Side-chain replacements in a minibinder against NrdI

The site on NrdI, a protein from Pseudomonadota, posed a problem of mixed chemistry. Nonpolar side chains from helix, strand and loop lay among arginines and histidines, so a binder had to cover a greasy surface while accommodating polar groups that need water or a hydrogen-bond partner.

Target sequence: MTRWVYYSSRSGNTEKLLRQAGLPALRIPQEVDAPMPAVDGPFVLVTPSFGDSTGKGAVPKPVIRFLNDPQRRQWLRAVVGCGDRNFGALFAQASEVVARKCGVPLLLRIEMSGTARDWQRLQAIDQHFSEHFEFSAFQASP

Starting minibinder, 65 residues: MKELLKKFAAFIKLIFKLHGPDYSMEKASEAFLQIHIPDKKDYEGEIKKEFKKVYEKEKKEFLAQ

All structures and binding effects here came from computation, and none was measured.

At the start, the binder's first helix laid A10 on target H132, F11 on target H128, L14 on target A124, I125 and H128, and L18 on target L108, R121 and I125. Binder H19 hydrogen-bonded to the backbone of target L107. From the second helix, A31 and Q34 covered the target's G103 to P105 loop, I35 lay against target R77, P105 and F129, and H36 hydrogen-bonded to target H128. Each variant was made from the best binder so far, called the reference.

Variant I35W gave a large loss in predicted affinity. Tryptophan still lay against target R77 and F129, but gave up the isoleucine's contact with P105 and the backbone hydrogen bond to R77. Binder Q34 also left target P105, and binder H36 lost its bond to target H128. The bulky indole probably displaced this stretch of the second helix.

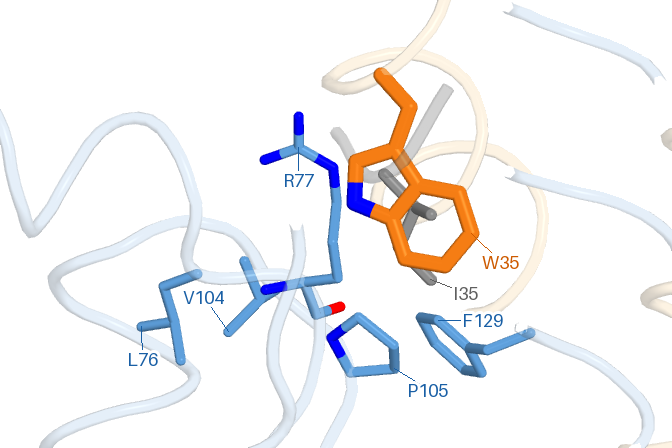
I35W near target R77, P105 and F129, with the old binder laid onto the new pose, the old side chain gray, the new one orange and target residues blue. These views use one predicted model apiece and draw its polar contacts as dashes; the discussion ignores those that don't recur across predictions.

When L18W was modeled, the complex was greatly destabilized. Leucine had fitted against target L108, R121 and I125, whereas the tryptophan variant could not be placed reliably. A shortage of room for the rings was a plausible cause.

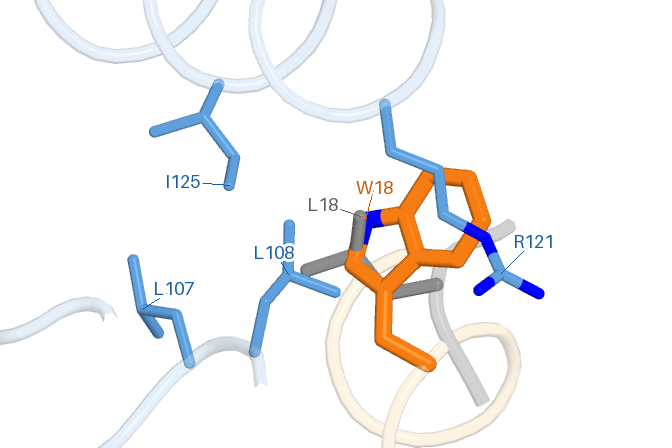
L18W with target L107, L108, R121 and I125.

The K17E variant was expected to bind on par with the reference. Both lysine and glutamate only grazed target R117 and R121 from the first helix. A negative charge near two arginines might have helped, but the position was probably too exposed to water for that to count. K17 stayed.

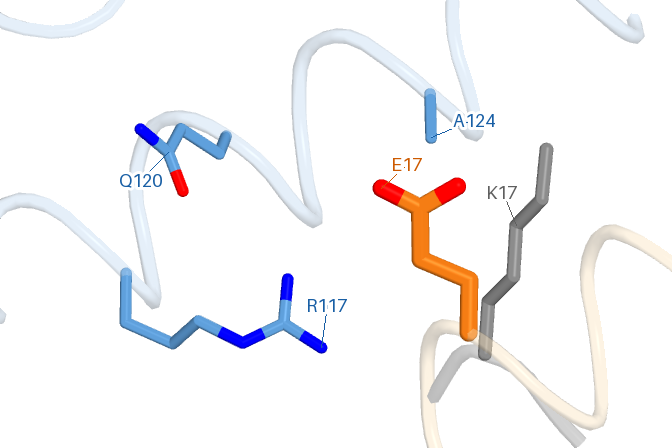
K17E with target R117, Q120 and A124.

Against the reference, I35M won on predicted binding and was carried forward. Methionine kept the packing on target R77, P105 and F129 and also reached F133, although the backbone hydrogen bond to R77 was lost. Binder H36 gained packing on target H128. A longer, flexible, unbranched side chain apparently followed this nonpolar surface better.

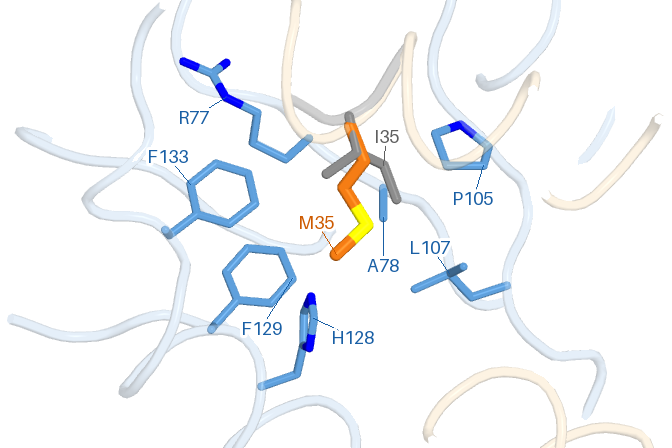
I35M with target R77, P105, F129 and F133.

Variant H36Y left predicted affinity about level. On the second helix, tyrosine preserved the hydrogen bond to target H128 and the contact with F133, while its other packing moved from H128 to H132. One polar aromatic ring seemed to stand in for the other, and the reference was unchanged.

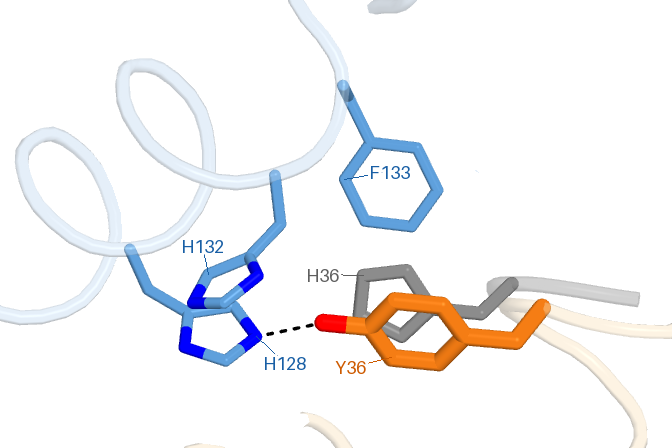
H36Y with target H128, H132 and F133.

When L4E, L18Y and I47R were modeled together, the complex was severely destabilized, and no dependable binding arrangement emerged. Binder L18 had rested on target R121 and I125, with a backbone hydrogen bond to R121. Binder L4 and I47, on the first and third helices, had no lasting target contact. Crowding by tyrosine would agree with L18W, but the new charges could also have disturbed the binder's fold.

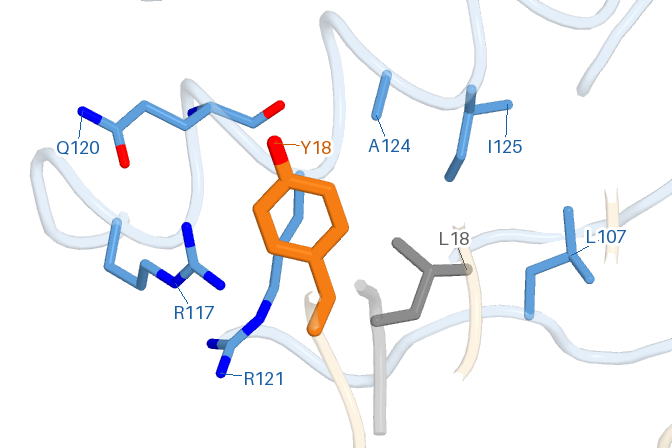
L18Y near target L107, R121 and I125, with the variant laid onto the earlier design's pose.

The A10L variant was predicted to bind more weakly than the reference. Alanine on the first helix had sat against target H132, whereas leucine merely brushed H128 and E131. Binder M35 also lost target F133. The small methyl group probably allowed a closer approach than leucine did.

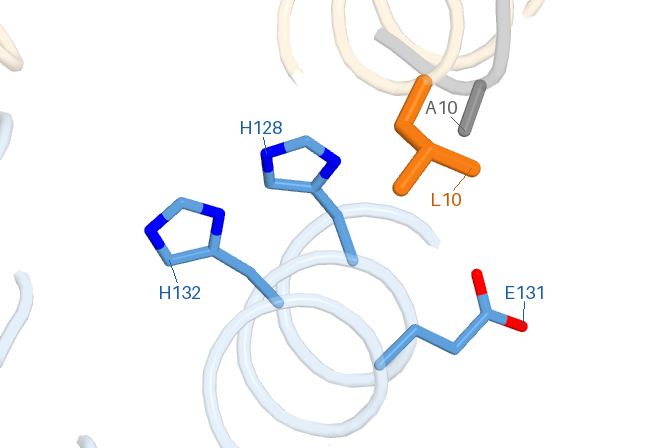
A10L with target H128, E131 and H132.

Against the reference, F11V lost on predicted binding. Both side chains touched target H128 from the first helix, so the contacts alone did not explain the decline. Valine presumably covered less surface than the flat ring, and it is also less favorable in a helix.

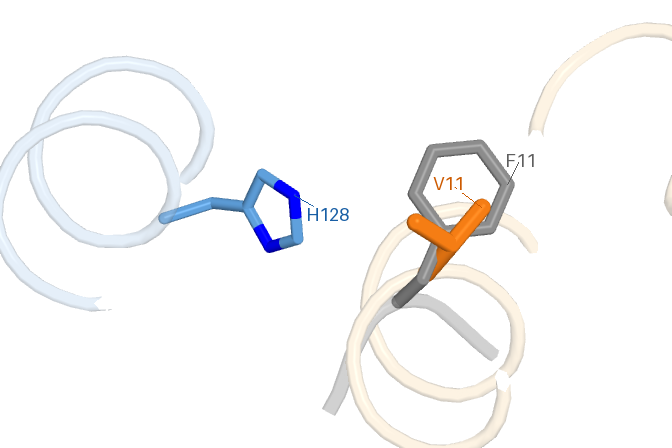
F11V with target H128.

Variant L4I came out at parity in predicted affinity and was not kept. Neither isomer held a steady target contact from this early turn of the first helix. Binder F11 picked up target L107, with no evident benefit.

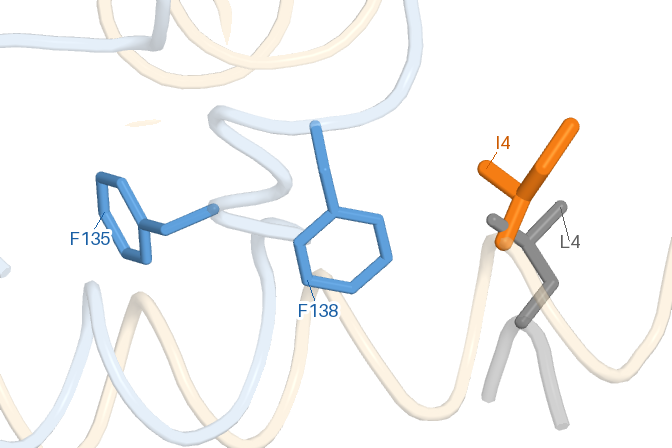
L4I with target F135 and F138.

When Q34I was modeled, the complex was strongly destabilized. Glutamine on the second helix had covered target G103 and V104, and isoleucine covered V104 and P105 instead. Binder M35 gained target A78, but binder L18 lost its backbone hydrogen bond to target R121. That change on the other helix suggested that the branched side chain shifted the seating of the whole binder.

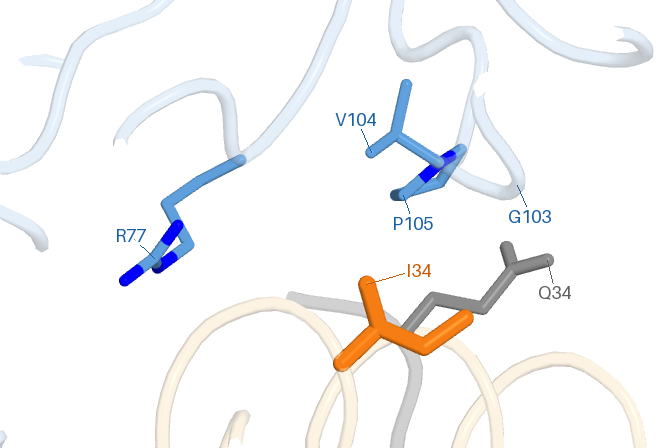
Q34I with target R77, G103, V104 and P105.

The variant combining M1Q, H19L and M35D was expected to bind far more weakly than the reference, and its position on the target was uncertain. Binder M1 had made no steady contact, but H19L removed the side chain that bonded to the backbone of target L107. M35D put a short, charged group where methionine had met target R77, P105, F129 and F133. Burying a carboxylate there seemed costly, although the effects could not be separated.

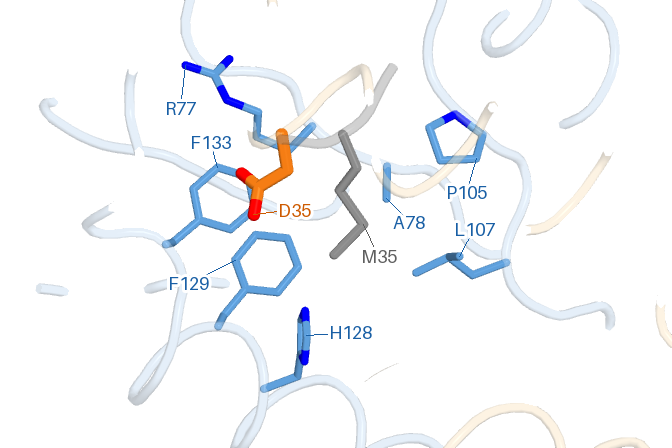
M35D near target R77, P105, F129 and F133, with the variant laid onto the earlier design's pose.

Against the reference, L14W lost heavily on predicted binding. Leucine on the first helix had nestled against target A124, I125 and H128, and with tryptophan no convincing complex was found. The closely packed helices probably could not accommodate its shape.

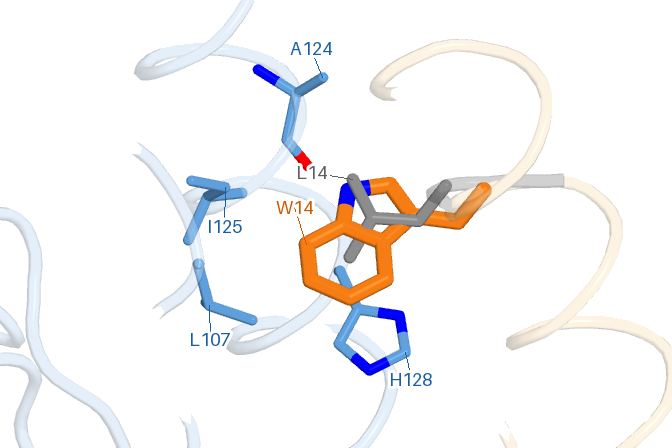
L14W with target L107, A124, I125 and H128.

Variant M1L, L18W and P38Y produced a large drop in predicted affinity, with no trustworthy placement of the binder. Its loop residues M1 and P38 had not engaged the target, while L18 had held target R121 and I125. Since L18W had done similar damage alone, it was likely sufficient here, and the loop replacements could not be judged.

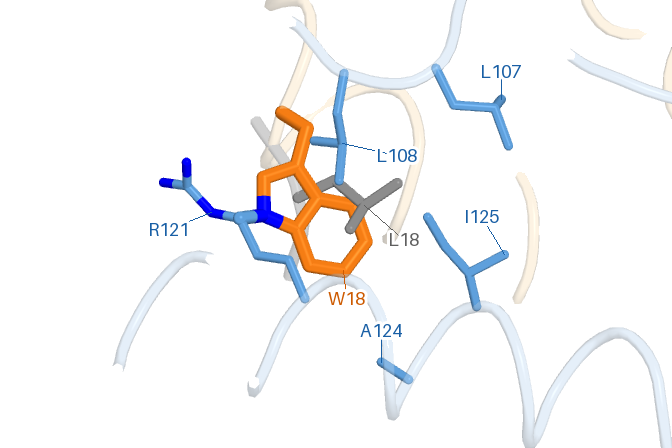
L18W with target L107, L108, R121, A124 and I125.

When L14I, P38R and Y43S were modeled together, the complex was greatly destabilized and its geometry became unreliable. Of the three binder residues, only L14 had steadily touched the target, at A124, I125 and H128. Isoleucine branches nearer the backbone and may have spoiled that fit, but the two loop replacements could have harmed the fold instead.

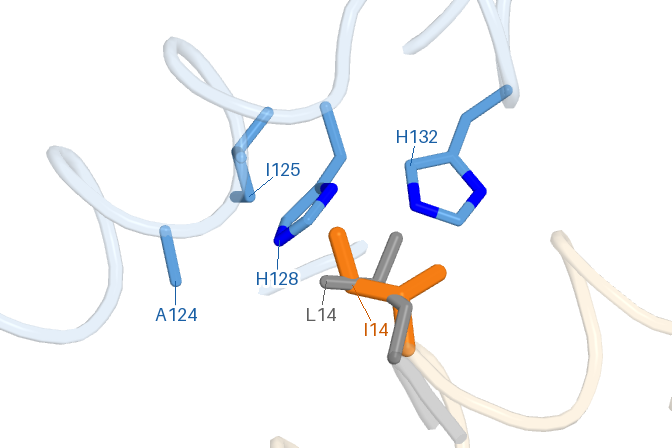
L14I with target A124, I125, H128 and H132.

The variant carrying F8Y, H36Y and I47L was predicted to bind more strongly than the reference, and all three replacements were kept. Binder Y36 again bonded to target H128 and lay against H132 and F133, and binder F11 gained target L107. Positions 8 and 47, on the first and third helices, had no steady target contact before or after. Because H36Y alone had tied, the gain probably required one or both of the other replacements, perhaps through packing within the binder.

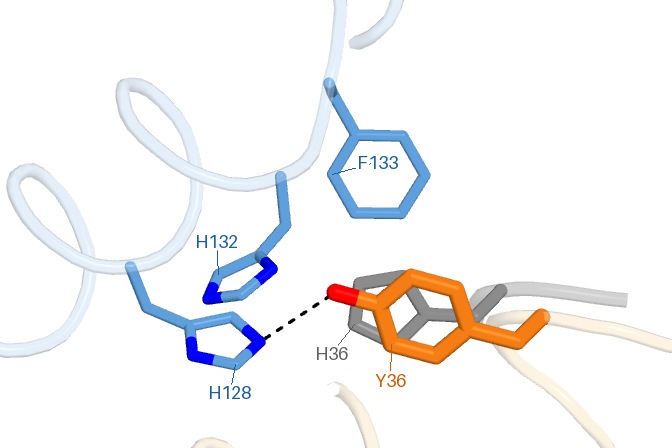
H36Y beside target H128, H132 and F133.

Against the reference, E44Q tied on predicted binding and was not adopted. Neither glutamate nor glutamine engaged the target from this binder loop, which was consistent with the charge mattering little.

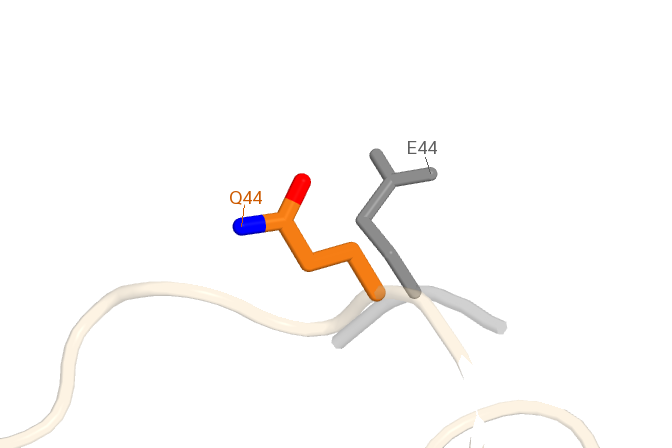
E44Q, with no target residue close enough to be drawn.

Variant P38L brought a gain in predicted affinity and became the reference. Neither residue at this loop position made a lasting target contact, but the neighboring binder I37 now leaned on target R77. Removing proline's backbone constraint may have let the loop settle toward the target.

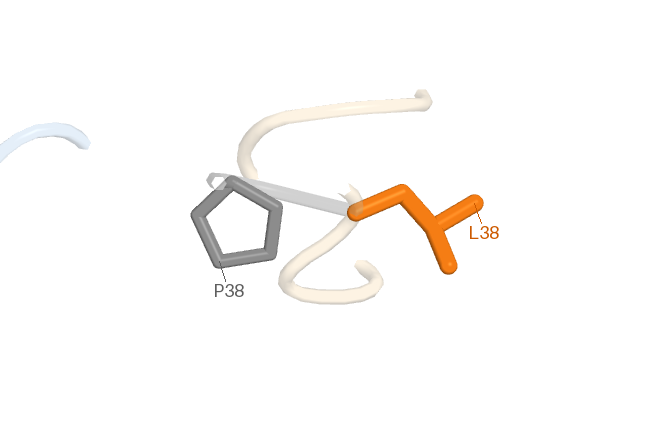
P38L, with no target residue near enough to be shown.

When M35L was modeled, the complex was sharply destabilized, so methionine stayed. Leucine touched the same target residues, R77, P105, F129 and F133, while target P105 lost binder A31 and gained binder Q34. These modest changes did not account for the size of the loss. A shorter, branched side chain may have forced the second helix to sit differently.

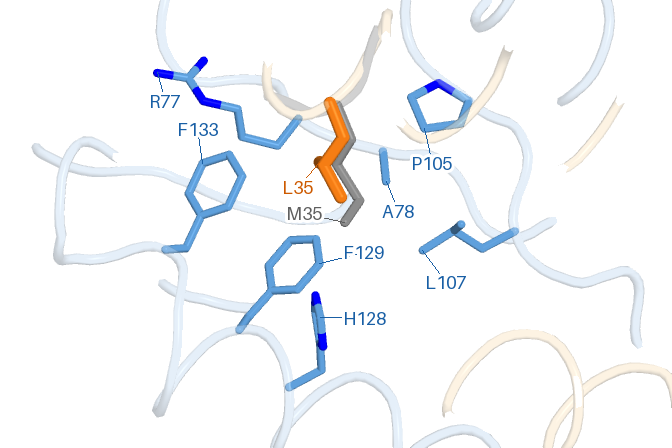
M35L with target R77, P105, F129 and F133.

The best design overall carried F8Y, I35M, H36Y, P38L and I47L. It was predicted to bind far better than the starting binder, and its interface was modeled with confidence.

Final sequence: MKELLKKYAAFIKLIFKLHGPDYSMEKASEAFLQMYILDKKDYEGELKKEFKKVYEKEKKEFLAQ

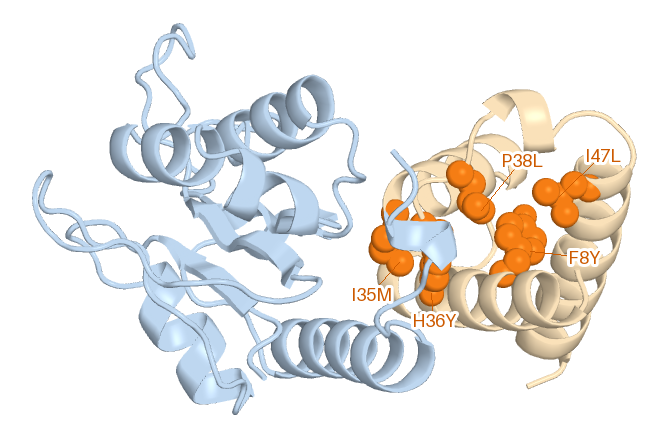
The final complex, with the target pale blue, the binder pale orange and side chains that differ from the start as orange spheres.

On the binder's first helix, the predictions favored a small residue at position 10 against target H132, an aromatic ring at 11 against target L107 and H128, and leucines at 14 and 18 along the target helix from R121 to H128. Binder K7 and H19 flanked this strip with hydrogen bonds to the target backbone at H132 and L107, though neither was tested alone.

On the second helix, they favored glutamine at 34 over target G103 and V104, flexible methionine at 35 among target R77, P105, F129 and F133, and histidine or tyrosine at 36 to bond with target H128. Binder A31 covered target P105, and leucine in place of proline at 38 was preferred, possibly because it let binder I37 reach target R77.

The predictions argued against tryptophan at binder positions 14, 18 and 35, leucine at 10 or 35, valine at 11 and isoleucine at 34. Tyrosine at 18 and aspartate at 35 were also suspect, though tested only in combinations. In these models, the target rewarded side chains of matching shape more than added bulk or hydrophobicity.